User: The target is the ricin B lectin domain-containing protein from Tulosesus angulatus: MPSLIHTCFLVLAAVNFAAAWDGLVGFRDELFYGPAINTNSPLQNGTPVHLGHFDGKDQAPVSARLWTLNRGPTKVKLSQSPEFCLDAGTNPTNGTLMKVWQCYDNLPAQAWYWTDDNRIALEGQGFCLDLPNGDIYIQPPQQLQIWACSTGNTNQIWKEDTI

The starting design is an 89-residue minibinder: MTFELMFGFFEEKEEKEEIAIEAIQDVLEDIDDLWDANGGSLSDEELDEAAEEVKEELKEAFPGENFKVKLKNNPRDPDQVIVEIREVR

Predicted starting complex, target first:
């Protein structure tokens, strides 16, 4: 028992590297672009997730652009409203638009996987968070979608963006 | 040619943007001269070197602060360079 407790403590200390990311999620290597909700309406079930713009005049507020998620299996939560989760809906397919929804345990629509190659995949379903055509310049900012995961498709690359 | 300037300061955004623009003017002029000398473009290597020069001017203007700086050709406007400046911790 003491050695197992000691070993568990050491293992837990080593596994601290798997702590959640809480911050900006960046698109590719872009400095000012990542997932965000708009704040024109009150946050509610179905609030769209679009590509947010983080510079000066058009900067999305902190409440709209900070996310909590883990590498590997994860929910993707708004950091300042963690009762809301990125949600792919009940019939995910190519082009399904992204939204946030009240978080629920064991809901496949909210079960993501943040891969080592920086994709946020709908777990076990073969769809990845995707910026349509990779176009960051369209106005108004594009709503994010899911699309079939594809190695080398940089429209599906989402990384920790250190402030 | 023209520049599109994009800033990400944590606080005092309008004031800091004005200071930053003044601080980097000479570098922007040098970039414009290089762009003209090249016949209307900048290479990735030239953009990366320019980004380091911009960062050095910003460090001088804002002692104790750190920045990420990226310059890129605008794929939608061949006569424009986008200058991205973000304060980092």

How does it sit on the target?

Advisor: All structures and binding effects here come from computation, not experiment. The binder lays three strands and their loops against a surface made mostly of loops. Binder M6, E84 and R86 gather around target F32, and R86 also forms a salt bridge with target D161. Binder P75, R76 and I82 meet target Y137, while F10 and V88 cover target I163. Binder K68 and K70 lie against target L31, and K72 pairs with target E30.

User: What does R76K+E84W+R89A do?

Advisor: Predicted binding is much weaker, so the start remains the working design. Binder R76 originally pairs with target D135, E84 rests on target F32, and R89 makes a backbone hydrogen bond to target I163. The variant cannot be placed reliably. Tryptophan may crowd F32, but the edits' effects are inseparable.

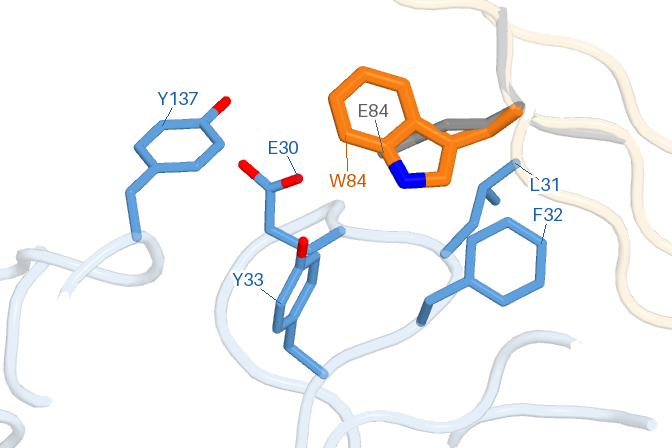
E84W overlaid on the earlier pose near target E30 and F32, with the old side chain gray, the new one orange and target residues blue. In every panel, a dashed line is a polar contact in that particular model; a bond that most other predictions lack is treated as absent in the text.

User: What about F10Y+P75L+R86M?

Advisor: This step is predicted to destabilize the complex greatly and is dropped. No dependable arrangement emerges. The original residues touch target I163, Y137 and F32, respectively, and methionine cannot reproduce arginine's salt bridge to target D161 or its hydrogen bonds to the target backbone.

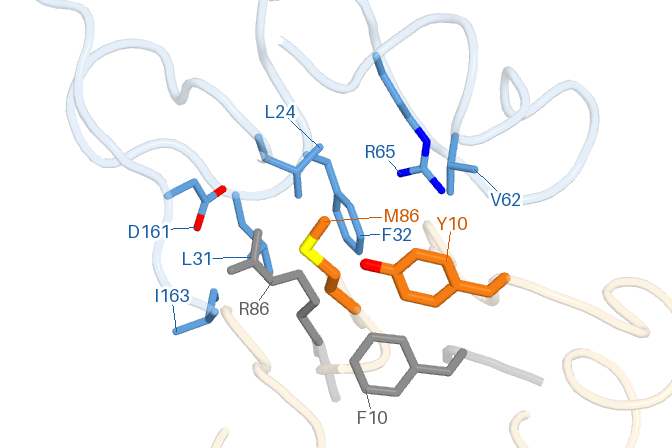
R86M and F10Y, with target L31, F32, D161 and I163.

User: And E4K+M6R?

Advisor: Predicted binding is stronger, and both edits enter the working design. Binder M6 lies against target F32, H53 and D55. Arginine keeps the F32 contact, hydrogen-bonds to target Y33 and forms a salt bridge with D55. Binder K68 also pairs with target D161. Position 4 makes no lasting contact either way, so arginine's long, positively tipped chain is a plausible explanation, though it is not tested alone.

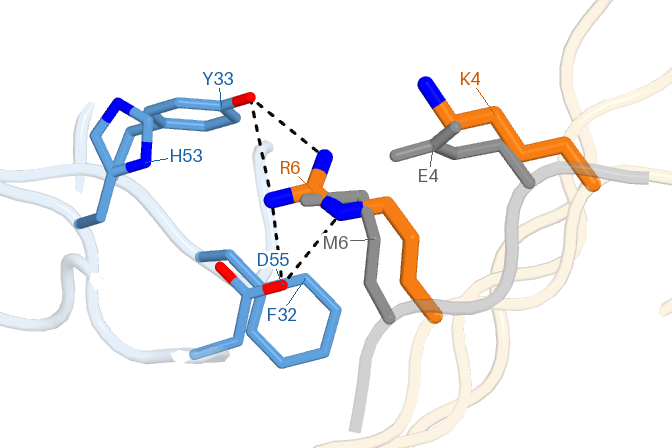
M6R and E4K, with target F32, Y33, H53 and D55.

User: How does R6V+R86I fare?

Advisor: It is computed to be highly unfavorable and is discarded. The binder's placement becomes uncertain. Both arginines combine contact with target F32 and a salt bridge, to target D55 or D161. Short, branched hydrocarbons offer neither that reach nor that charge, which probably matters here.

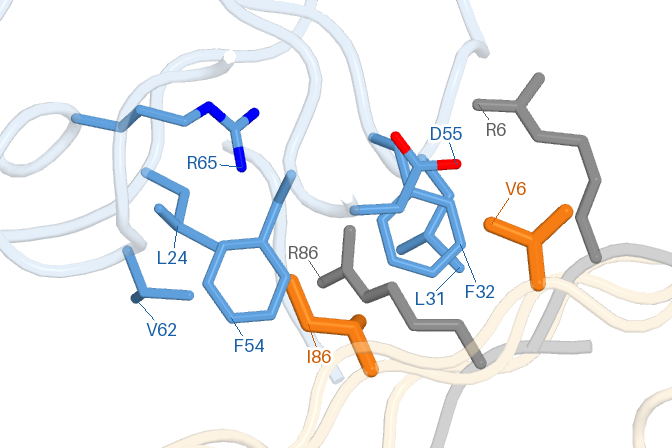
R86I and R6V, with target L31, F32 and D55.

User: What happens with R76H+Q80L?

Advisor: The pair is predicted to boost binding and is carried forward. Going into this step, binder R76 leans on target Y137 and hydrogen-bonds to its backbone. Histidine keeps the packing, while position 80 stays off the interface. Binder K70 gains a salt bridge to target D29 as K68 loses its own to target D161. A compact ring may suit the tyrosine, but these contacts do not clearly explain the gain.

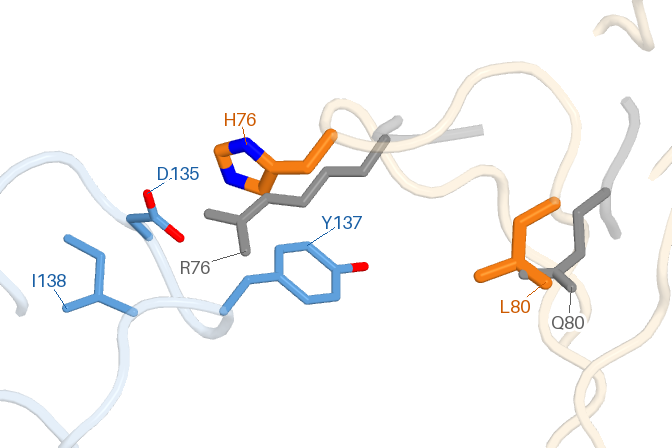
R76H and Q80L, with target D135, Y137 and I138.

User: What about L47A+V69T?

Advisor: These edits are predicted to be harmless but no improvement, so neither is kept. Binder position 47, in a helix, has no regular target contact, and either residue at 69 only grazes target L31. Binder K68 loses a hydrogen bond to target T162, and H76 its contact with target Y137, without evident cost.

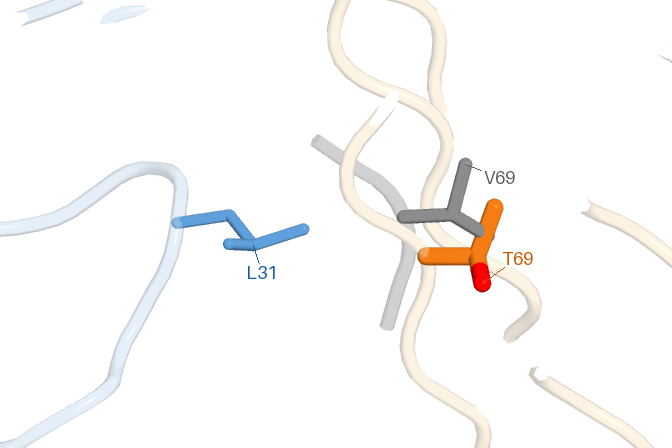
V69T beside target L31.

User: And F7W+V88L?

Advisor: This step is predicted to diminish binding, and the working design stands. Either ring at binder position 7 only brushes target F32 and D55, and leucine, like valine, meets target I163. However, binder F10 loses I163 as R86 gains it, and K68 loses its bond to target T162. The larger side chains may disturb the fit at the target's tail.

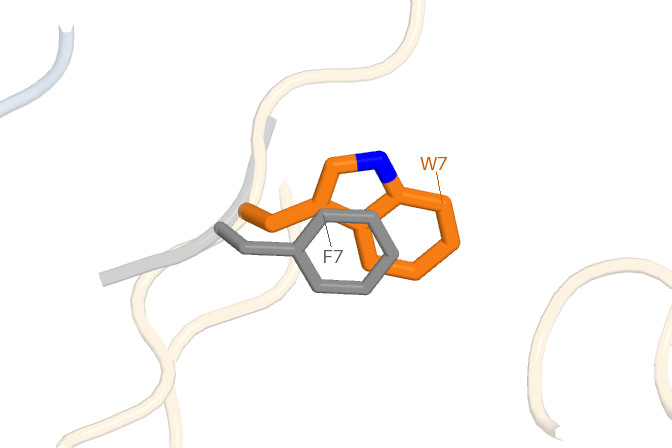
The binder's F7W edit in close-up.

User: What does E45A+E87Q do?

Advisor: Predicted binding is essentially unchanged, and the edits are left behind. Neither binder position engages the target before or after, so removing these negative charges seems to offer little, even against an acidic site.

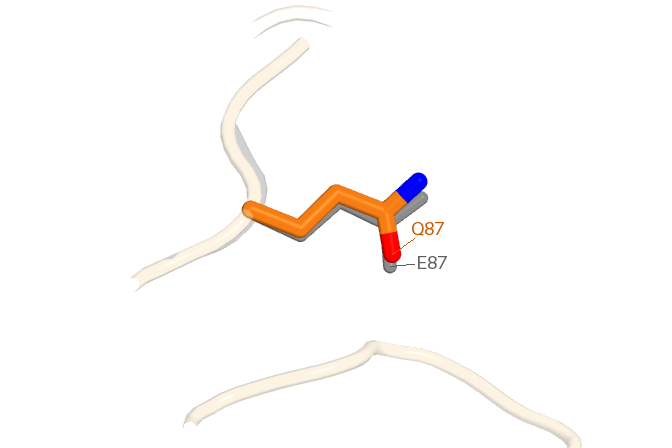
A close view of E87Q on the binder.

User: How about R6K+E84T?

Advisor: The combination is predicted to be very harmful and is not adopted. It yields no trustworthy pose. Lysine keeps the charge of binder R6 but lacks the broad, flat tip suited to bonding with both target Y33 and D55. Threonine shortens the side chain lying against target F32. Either change could be responsible.

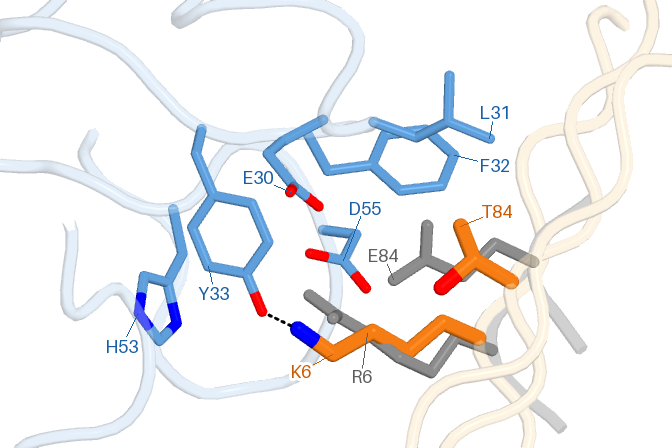
R6K and E84T, with target E30, F32, Y33 and D55.

User: What comes of K13S+S43T+E65K?

Advisor: They are predicted to stabilize the complex, and all three join the working design. These binder loop positions make no persistent target contact in either form, and binder K70 even loses its salt bridge to target D29. The contacts leave this gain unexplained.

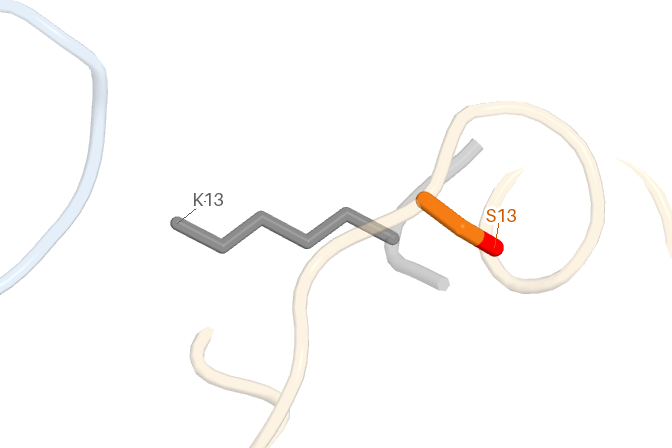
The binder's K13S edit in close-up.

User: And E84Y+I85T?

Advisor: Predicted binding is far weaker, so both are dropped. Binder E84 rests on target F32 close to the like-charged target E30, while I85 only skims F32. Tyrosine would remove that repulsion, yet no reliable complex results. Its shape may fit poorly, or the more polar threonine may unsettle the strand.

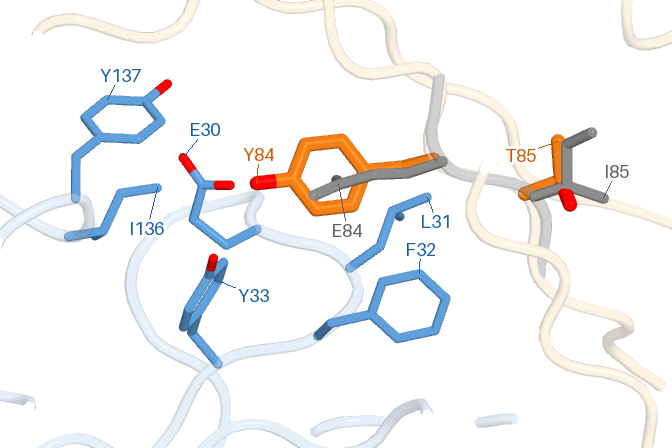
E84Y and I85T overlaid on the earlier pose, with target E30, F32 and Y137.

User: What about F7L+P75G+I82V?

Advisor: This step is computed to be strongly unfavorable and is set aside. Binder position 7 stays marginal, but G75 and V82 lose the contacts that proline and isoleucine make with target Y137. Binder H76 also loses Y137, along with the hydrogen bond it now makes to target D135 in the working design. Smaller side chains and a looser loop probably dismantle the tyrosine's cradle, and new bonds to the target's tail do not compensate.

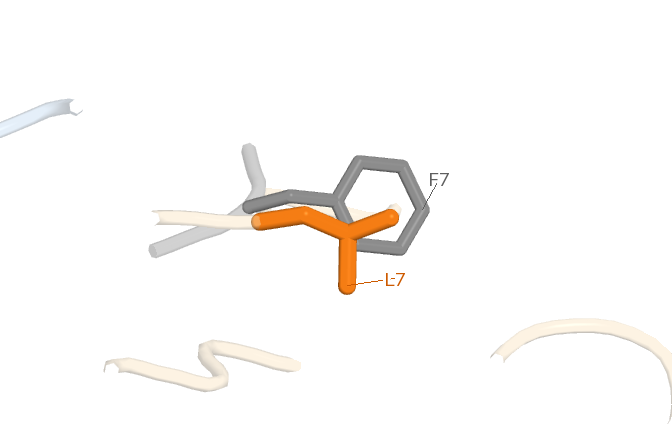
A close view of F7L on the binder.

User: How does H76K+E84D fare?

Advisor: It is predicted to diminish binding sharply and is not kept. Binder K76 still touches target Y137 and turns histidine's hydrogen bond with target D135 into a salt bridge. Binder D84 stays against target F32 and near E30, and adds target L31. These reasonable-looking contacts do not account for so large a loss.

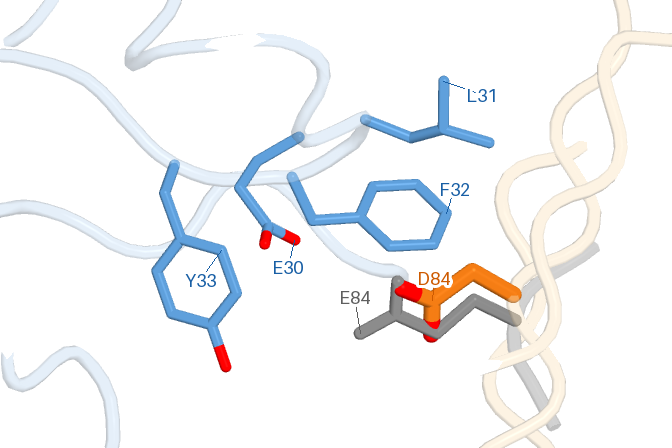
E84D among target E30, L31, F32 and Y33.

User: And V69T+H76K?

Advisor: Predicted binding is weaker, leaving the working design as it is. Binder position 69 still just brushes target L31, but K76 lacks histidine's contacts with target D135 and Y137, and binder N73 and N74 lose Y137 too. Since V69T appears harmless alongside L47A, suspicion falls on lysine, which may support this loop less well than histidine.

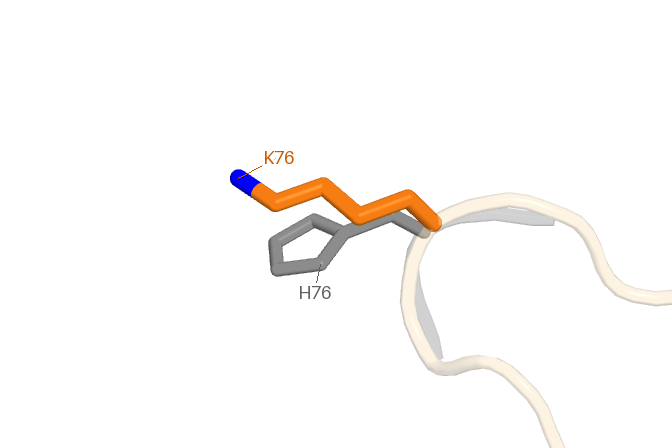
H76K, with the old binder overlaid on the new pose.

User: What does G8E+E84Y+I85L do?

Advisor: It is predicted to destabilize the complex severely and is discarded. No pose can be trusted. Binder G8 and I85 originally sit at the edge of target F32, with E84 against it. Added bulk at 8 and 84 may crowd that ring, although no edit is isolated.

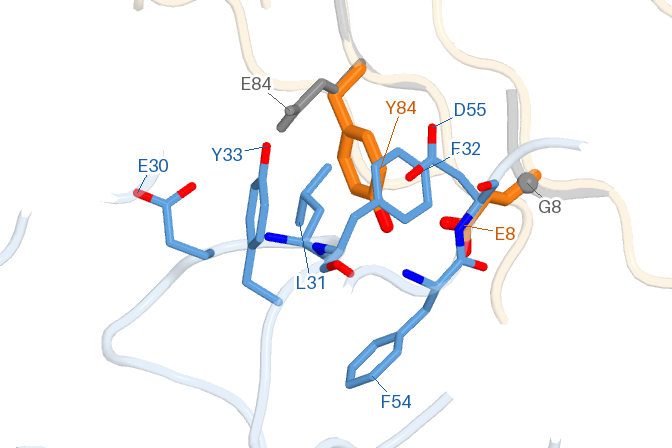
E84Y and G8E overlaid on the earlier pose, with target E30, F32 and D55.

User: What about G8W+E84I?

Advisor: This pair is computed to be very unfavorable and is dropped, again with no clear placement. Tryptophan puts a large ring where glycine leaves room beside target F32, and isoleucine replaces glutamate's flexible chain with a branched one. Extra hydrophobic surface apparently does not ensure a fit.

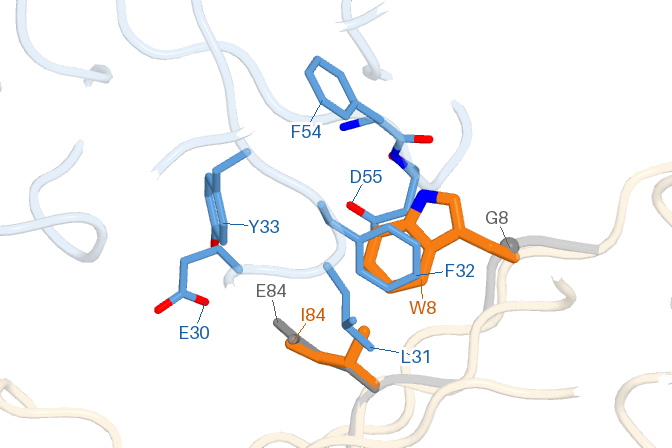
E84I and G8W overlaid on the earlier pose, with target E30, F32 and F54.

User: And G8K+N73P?

Advisor: Predicted binding is much weaker, so neither edit is retained. Binder K8 contacts target F32 more fully than glycine does, but P73 loses asparagine's backbone hydrogen bond with target Y137 and scarcely reaches it. Proline may distort the strand, or lysine may intrude beside F32.

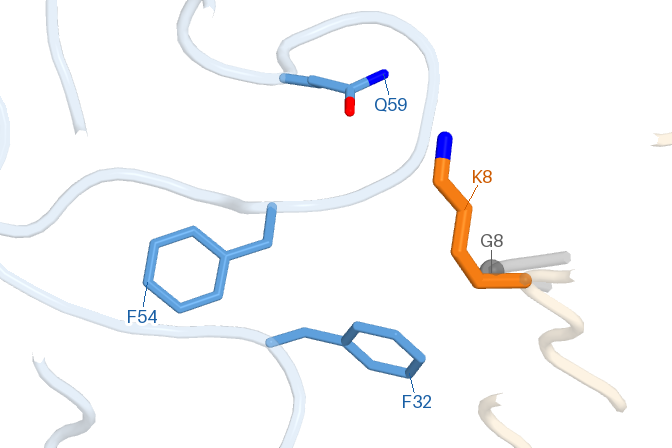
G8K near target F32, F54 and Q59.

User: Which design is best overall?

Advisor: It carries E4K+M6R+K13S+S43T+E65K+R76H+Q80L, with a confidently modelled interface and much stronger predicted binding than the start. Its sequence is: MTFKLRFGFFEESEEKEEIAIEAIQDVLEDIDDLWDANGGSLTDEELDEAAEEVKEELKEAFPGKNFKVKLKNNPHDPDLVIVEIREVR

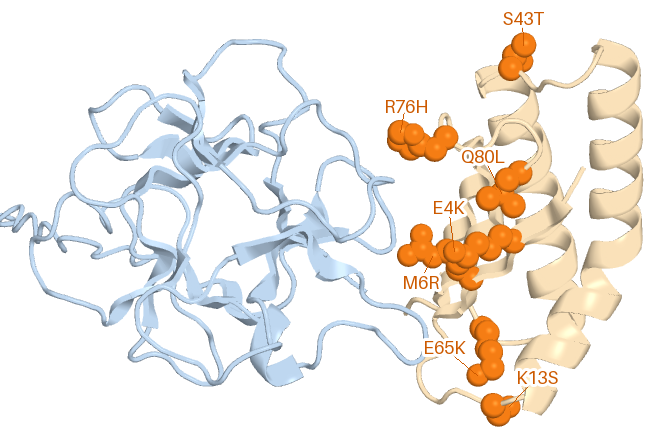
The whole final complex, with the target pale blue, the binder pale orange and side chains that differ from the start as orange spheres.

User: What does this target want from a binder?

Advisor: The predictions favor long, positive side chains that cover hydrophobic residues while reaching nearby acids. Binder R6 and R86 both lie against target F32 and pair with target D55 and D161, respectively. Binder K68 and K70 cover target L31, and K70 and K72 pair with target E30.

They also favor enclosing target Y137 with binder N73, N74, P75, H76 and I82, including a rigid proline and a histidine that bonds to target D135. Hydrophobic F10 and V88 on the binder suit target I163.

They disfavor variants that replace either arginine, shrink the residues around target Y137, put lysine at binder 76 or enlarge binder G8. Every variant replacing binder E84 also has far weaker predicted binding, despite that glutamate's closeness to target E30. Because these edits all come in combinations, each preference is an inference, but the predictions favor leaving E84 in place and avoiding extra bulk at binder 8 and 84, beside target F32.